Researcher: The target is a head decoration protein, with this sequence: MNTLIKGTEAACGTDAAGASTFGSATVVRLVNNSATARLVTVIDEVGGSTTIGTFTLPGNKVEFVEKKPTEAIFAANAAVLGAKAGYTIS

The starting antibody Fv, numbered sequentially along each chain, is: VH: QVQLVQSGAEVKKPGSSVKVSCKASGGNFSDLRISWVRQAPGQGLEWMGGIAAFDGTTNYAQKFQGRVTITADESSAYMELSSLRSEDTAVYYCATPDPNKYIGGFDYWGQGTLVTVSS VL: DIQMTQSPSTLSASVGDRVTITCRASQNITNNLAWYQQKPGKAPNLLIYKATNLHTGVPSRFSGSGSGTEFTLTISSLQPDDLATYYCQQSHQRRTFGQGTKVEVK

Here is the predicted structure of the unmutated complex.
Amino acid sequence: MNTLIKGTEAACGTDAAGASTFGSATVVRLVNNSATARLVTVIDEVGGSTTIGTFTLPGNKVEFVEKKPTEAIFAANAAVLGAKAGYTIS
Amino acid sequence: QVQLVQSGAEVKKPGSSVKVSCKASGGNFSDLRISWVRQAPGQGLEWMGGIAAFDGTTNYAQKFQGRVTITADESSAYMELSSLRSEDTAVYYCATPDPNKYIGGFDYWGQGTLVTVSS
Amino acid sequence: DIQMTQSPSTLSASVGDRVTITCRASQNITNNLAWYQQKPGKAPNLLIYKATNLHTGVPSRFSGSGSGTEFTLTISSLQPDDLATYYCQQSHQRRTFGQGTKVEVK
């Protein structure tokens, strides 16, 4: 399985107001570009109040997150970078 | 260092529209999340909405939904407010968090654009 | 939307006084609260982010405290340069400013 990158990497915001859908992505590639574990939060929409889920992203690790197109992501620190992604089958 | 420079003052008649620009420099514009904040004379600050430049996603305050449109091109954000009334007379600011720190607050502010709506 | 209520609306104080401004959120916003200072004719300046953190270049006499629904901005010893209007802003659900607190000379 190969990763398809579909958008420009950008820093996560750190609260709901700064959250992003990453271009209405259904898959987002997240990297924690720091040595410190960071909490990642998925919410119902940019600026929304409903938490869909959270997880800890260890330092220097990558995680692929599935979400609805309208759901948004923010992280405890802007060192978590996200990009719209998908998968290919080769 | 991000710098935000806004378009000049405008005088408008009720019922018309205004479009204020906010040009960014000193960084990668696509990293910015530009908000618009207005302040009527003698009044407080009022958040209108914002745009994430990297993906064009907008979010608006409920009060302005339907009257405000925020857009961006490669280096600038724009705020258009339609169906102007005298109550819309205000200074309009653009503002953004630092794109490398993104701490939730607005690190950088434009100089403000006075929009006067007079009958 | 989350409403932010500041108190007092106007505060008279002398140079050297300890000044306390409060901001109450209509619902829990955790620590997603910023404080700004604005002088007449100028854009606001960020003072405090995430409720308690001092922004770069802000004098140490400024401090922020609180979480949840109650937040406080404190100026430990008021200086002439601190005479301004202060605003809180939540970013927990969209963005909302408080109505402002004007600090005046007594």

Modeller: All structures and binding effects here are computed estimates, and none has been tested experimentally.

Researcher: Taking H: and L: for heavy and light chains, with target residues unprefixed, what does H:G104S do? This CDR-H3 glycine only grazes T14 and D15.

Modeller: Predicted binding is much weaker. The serine hydrogen-bonds to D15, but L:N32 loses its contact with D15 and L:K50 loses a hydrogen bond to T14. The new bond may cost more than it gains here.

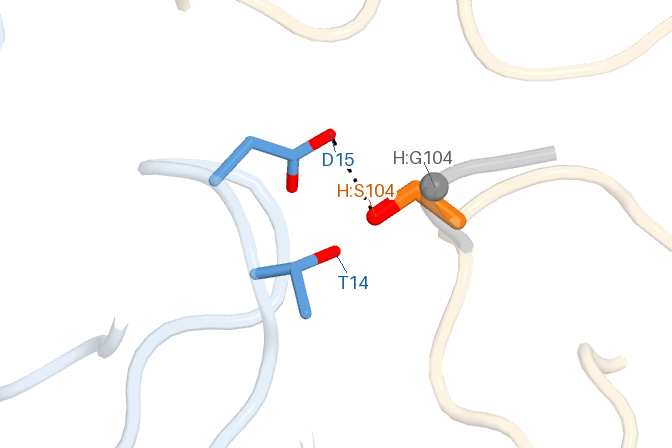
H:G104S beside T14 and D15, with the old residue gray, the new one orange and the target blue. In every panel, a dashed line is a polar contact in that particular model; some don't hold up in repeat predictions, and the text doesn't count them.

Researcher: What about L:S91M? This CDR-L3 serine hydrogen-bonds to D15 and makes a backbone-to-backbone bond with A17.

Modeller: It is a far poorer predicted binder, with no reliable placement on the target. Methionine is larger and lacks the hydroxyl that suits an aspartate, and either could matter.

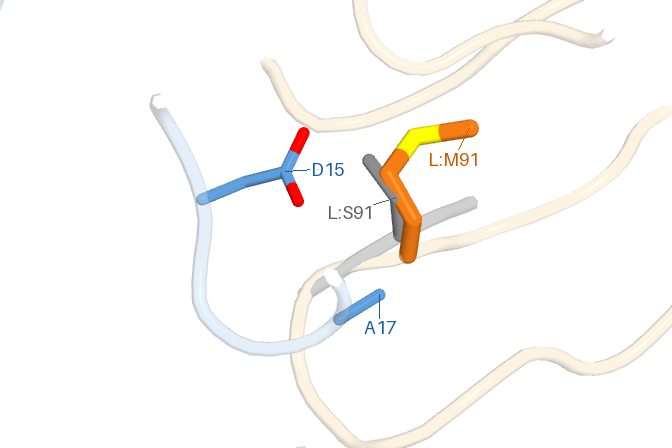
L:S91M with D15 and A17.

Researcher: Suppose L:S91M is combined with H:F54W, H:Y102W and L:R94W. H:F54 rests against A10, S20 and F22. H:Y102 contacts G13, T14 and G18, hydrogen-bonding to the latter two. L:R94 lies against G47, bonded backbone to backbone.

Modeller: That mutant comes out far behind in the prediction, and its binding geometry is uncertain. L:S91M alone does similar damage, so we cannot judge the individual tryptophans.

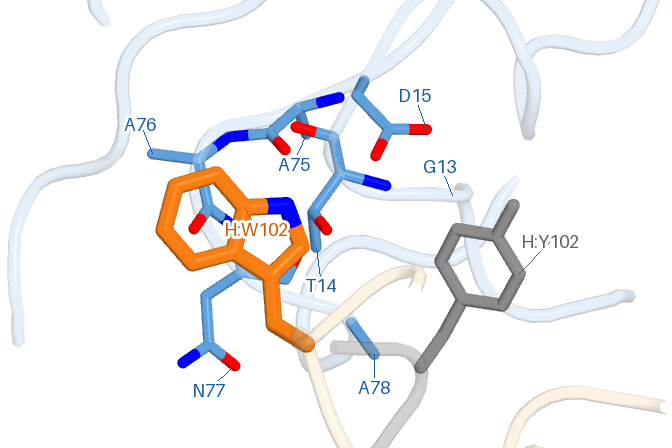
H:Y102W overlaid on the earlier pose, near G13 to D15 and A75 to A78.

Researcher: And L:K50N? The CDR-L2 lysine hydrogen-bonds to T14, including its backbone, and forms a salt bridge with D15.

Modeller: It is predicted to weaken binding greatly, leaving no dependable pose. Asparagine is shorter and neutral, so it probably cannot replace the support lysine gives D15 in this design.

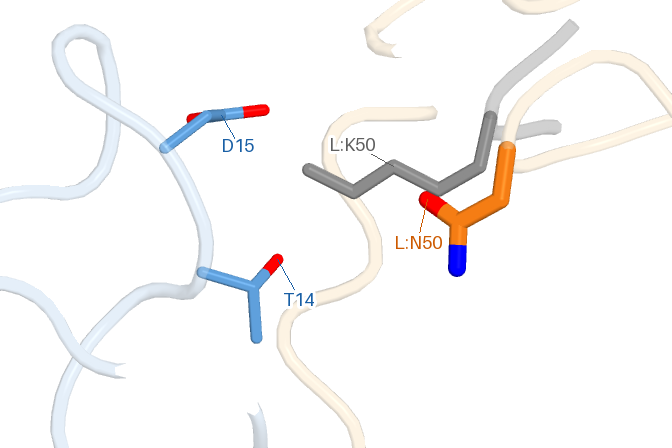
L:K50N with T14 and D15.

Researcher: How does H:G104K fare, at the glycine skimming T14 and D15?

Modeller: The predicted effect is strongly negative, and the complex cannot be modelled with confidence. A positive charge near D15 looks attractive, but lysine may be too long for the space.

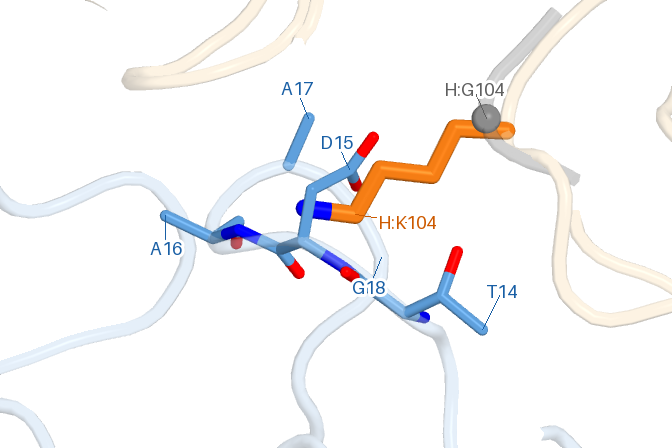
H:G104K overlaid on the earlier pose, beside T14 to G18.

Researcher: In CDR-H2, H:D55 hydrogen-bonds to S20 and the backbone of G23, which it also sits against. What happens with H:D55T?

Modeller: Predicted binding is much weaker, without a trustworthy pose. A carboxylate can accept hydrogen bonds from several directions, which threonine's neutral, branched side chain probably cannot reproduce.

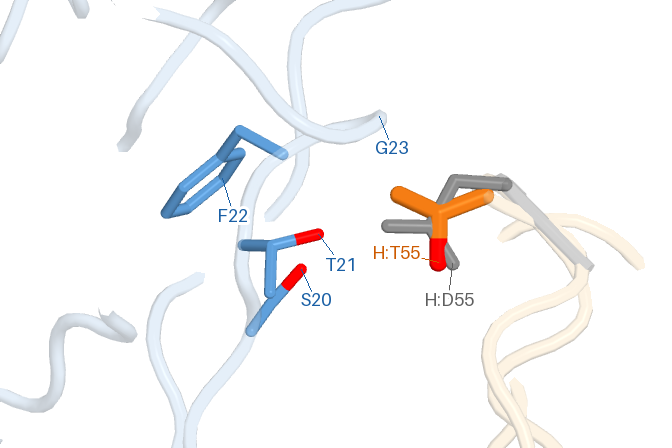
H:D55T overlaid on the earlier pose, beside S20 to G23.

Researcher: What does L:S91F do to the serine that bonds with D15 and A17?

Modeller: It comes out far behind in the prediction, with the pose unresolved. The ring adds bulk and offers D15 no conventional hydrogen bond.

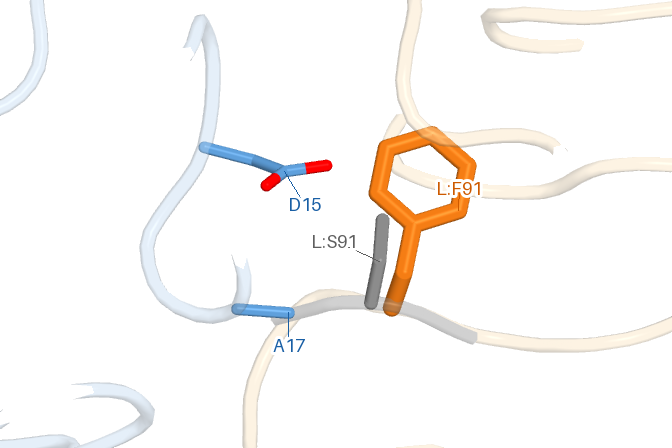
L:S91F with D15 and A17.

Researcher: And L:S91N, a polar substitution facing the same residues?

Modeller: That too is a far poorer predicted binder with no convincing pose. Asparagine can donate hydrogen bonds, so polarity alone seems insufficient. All the replacements exceed serine in size, suggesting a tight site that suits a small hydroxyl group. The starting sequence remains the best design so far.

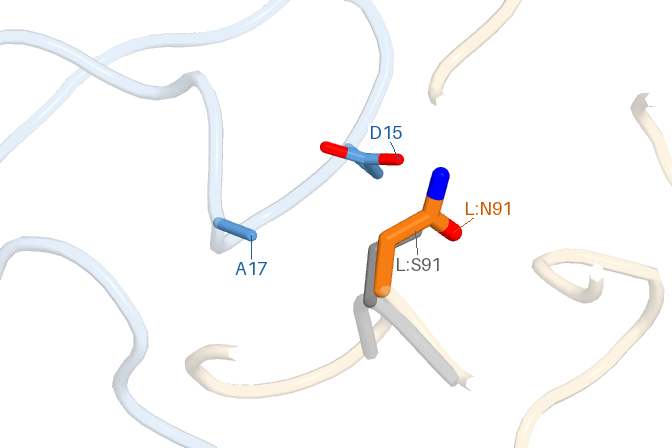
L:S91N overlaid on the earlier pose, with D15 and A17.

Researcher: Nearby, L:Q93 leans against S49. What about L:Q93G?

Modeller: Predicted binding is stronger, making this the best design so far. The glycine only brushes A16, A17 and G47, and L:N32 loses its D15 contact, so the contacts do not explain the gain. Glycine may let CDR-L3 settle more comfortably.

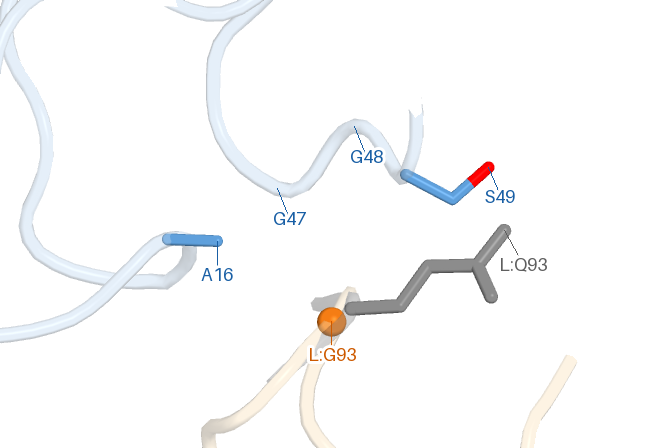
L:Q93G with A16, G47, G48 and S49.

Researcher: In that design, H:Y102 touches A11 and G13, and its backbone hydrogen-bonds to T14. What does adding H:Y102Q do?

Modeller: The predicted effect is positive, and the substitution is carried forward. Glutamine keeps the backbone bond and the G13 contact while trading A11 for A78. A slimmer, flexible side chain may fit better between these target loops.

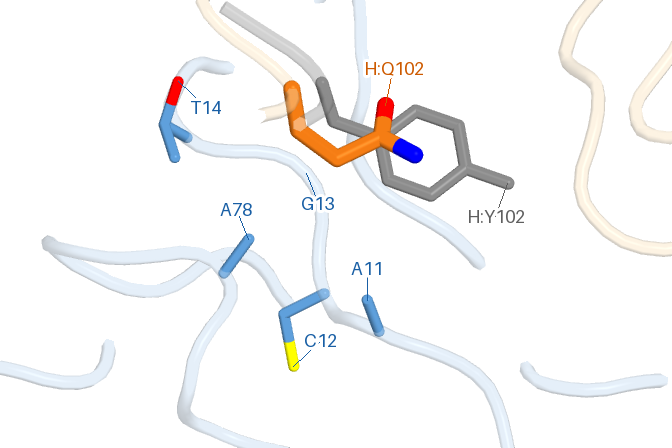
H:Y102Q with A11 to T14 and A78.

Researcher: What about L:H92Y, where the histidine has only glancing contact with A16 and G48?

Modeller: It is predicted to weaken binding and is dropped. Tyrosine touches the same residues just as lightly, so the contacts offer no explanation.

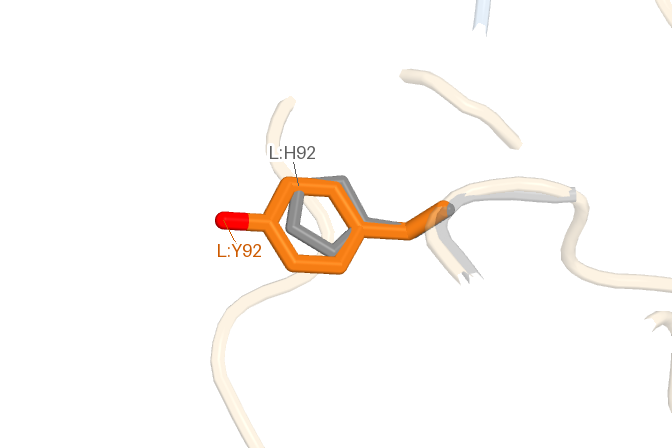
L:H92Y, with no target residue near enough to be drawn.

Researcher: Consider H:K101T, H:I103Y, H:G104S and H:D107A together in CDR-H3. H:K101 grazes T14 and A78, H:I103 grazes T14, H:G104 skims T14 and D15, and H:D107 has no steady target contact.

Modeller: This mutant comes out ahead in the prediction and becomes the best design so far. H:Y103 rests against T14 and H:S104 hydrogen-bonds to D15, while H:T101 stays marginal and H:A107 stays clear of the target. H:Q102 loses its G13 contact, and L:K50 loses its D15 salt bridge and a bond to T14.

No single substitution can take the credit. H:G104S alone was strongly unfavorable in the starting design, so its effect may depend on its surroundings, or the other changes may outweigh it.

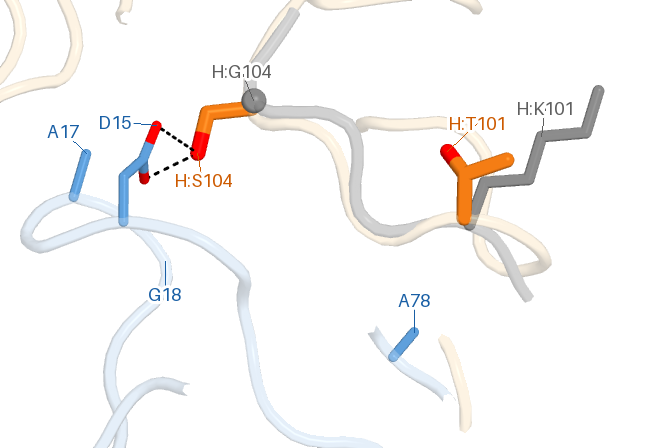
H:G104S and H:K101T with D15, A17, G18 and A78.

Researcher: L:R94 now forms a salt bridge with E45, besides its contact and backbone bond with G47. How does L:R94L fare?

Modeller: Predicted binding is about the same, so arginine stays. Leucine preserves the G47 interactions but loses the salt bridge. Elsewhere, H:D55 lets go of F22 and H:T57 loses a hydrogen bond to T21. The backbone bond may matter more here than the charge.

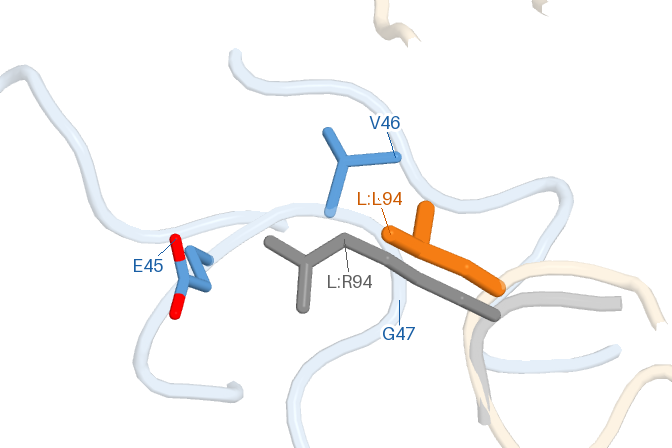
L:R94L with E45, V46 and G47.

Researcher: At this point L:K50 only hydrogen-bonds to the T14 backbone. What does L:K50S do?

Modeller: The predicted effect is roughly neutral, and lysine is retained. Serine makes no lasting target contact. L:K50N may have cost so much because lysine then paired with D15, which H:S104 now helps to hold. Both the replacement and the background differ, however, so that is an inference.

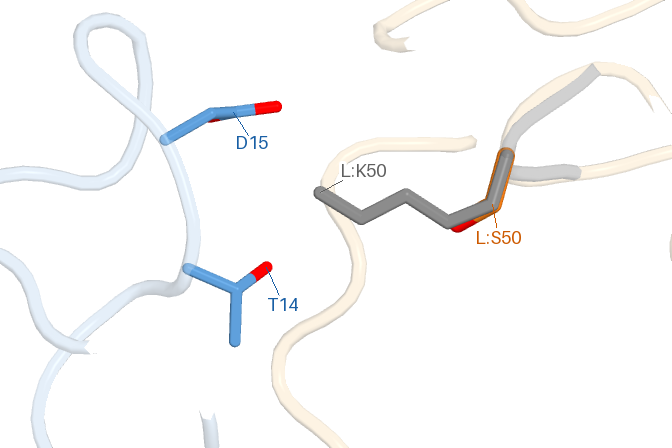
L:K50S with T14 and D15.

Researcher: And H:F54D, replacing the CDR-H2 ring that lies against A10, S20 and F22?

Modeller: It is a poorer predicted binder and is not kept. Aspartate makes no steady target contact. H:R33 trades its hydrogen bonds to the A11 and G18 backbones for one to A19, H:D55 loses its bond to S20, and H:Q102 gains contact with C12. The ring probably covers a partly nonpolar patch and steadies the neighboring bonds.

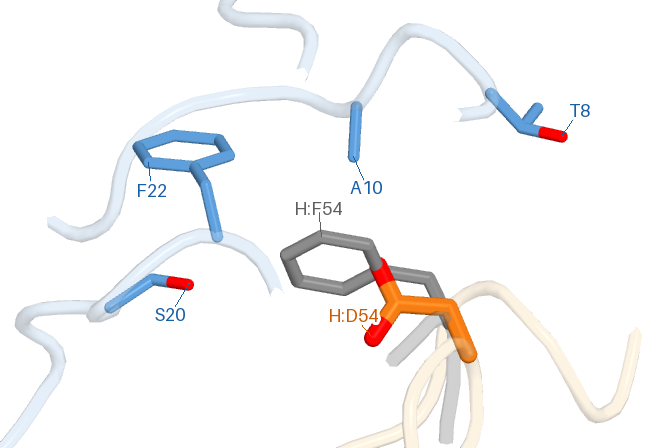
H:F54D with T8, A10, S20 and F22.

Researcher: What about H:Y103I, restoring isoleucine where tyrosine rests against T14?

Modeller: Predicted binding is essentially unchanged, and tyrosine stays. Isoleucine only grazes T14, so the ring's closer contact seems unnecessary for the gain from the combined CDR-H3 substitutions.

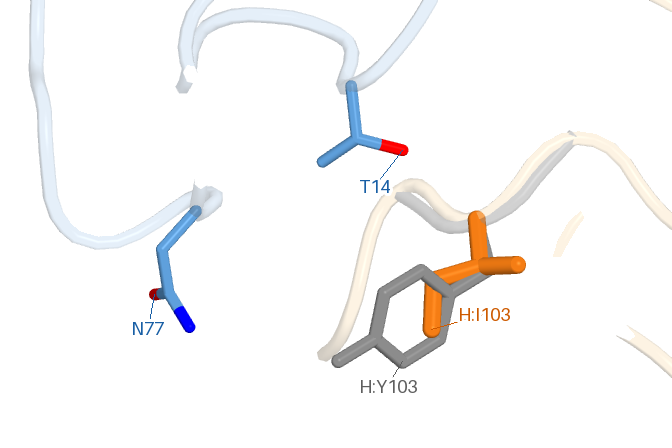
H:Y103I with T14 and N77.

Researcher: Which design is best overall?

Modeller: The one carrying L:Q93G, H:K101T, H:Y102Q, H:I103Y, H:G104S and H:D107A. Its predicted binding is much stronger than at the start, and its interface is modelled with confidence. The sequence is: VH: QVQLVQSGAEVKKPGSSVKVSCKASGGNFSDLRISWVRQAPGQGLEWMGGIAAFDGTTNYAQKFQGRVTITADESSAYMELSSLRSEDTAVYYCATPDPNTQYSGFAYWGQGTLVTVSS VL: DIQMTQSPSTLSASVGDRVTITCRASQNITNNLAWYQQKPGKAPNLLIYKATNLHTGVPSRFSGSGSGTEFTLTISSLQPDDLATYYCQQSHGRRTFGQGTKVEVK

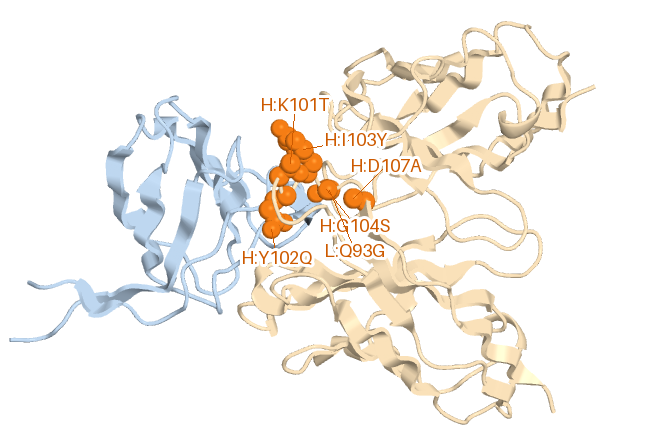
The final complex, with the target pale blue, the binder pale orange and the changed side chains as orange spheres.

Researcher: What does this target want from a binder?

Modeller: The predictions favor small hydroxyl groups around D15, above all serine at L:91, which also bonds to the A17 backbone. Serine at H:104 joins it, but is favored only as part of the revised design. The patch from S20 to G23 suits an aromatic ring at H:54 and a carboxylate at H:55. Glycine is preferred to glutamine at L:93, and glutamine to tyrosine at H:102.

Much of the remaining modelled interface grips the target's backbone: H:R33 at A11 and G18, H:N59 at V46, and L:R94 at G47. Substitutions at H:R33 and H:N59 are unexplored, while L:50, L:94 and H:103 tolerate some change in the final design.

The predictions argue against larger residues at L:91, lysine at H:104, aspartate at H:54, threonine at H:55 and tyrosine at L:92. They also caution against replacing L:K50 while it still pairs with D15.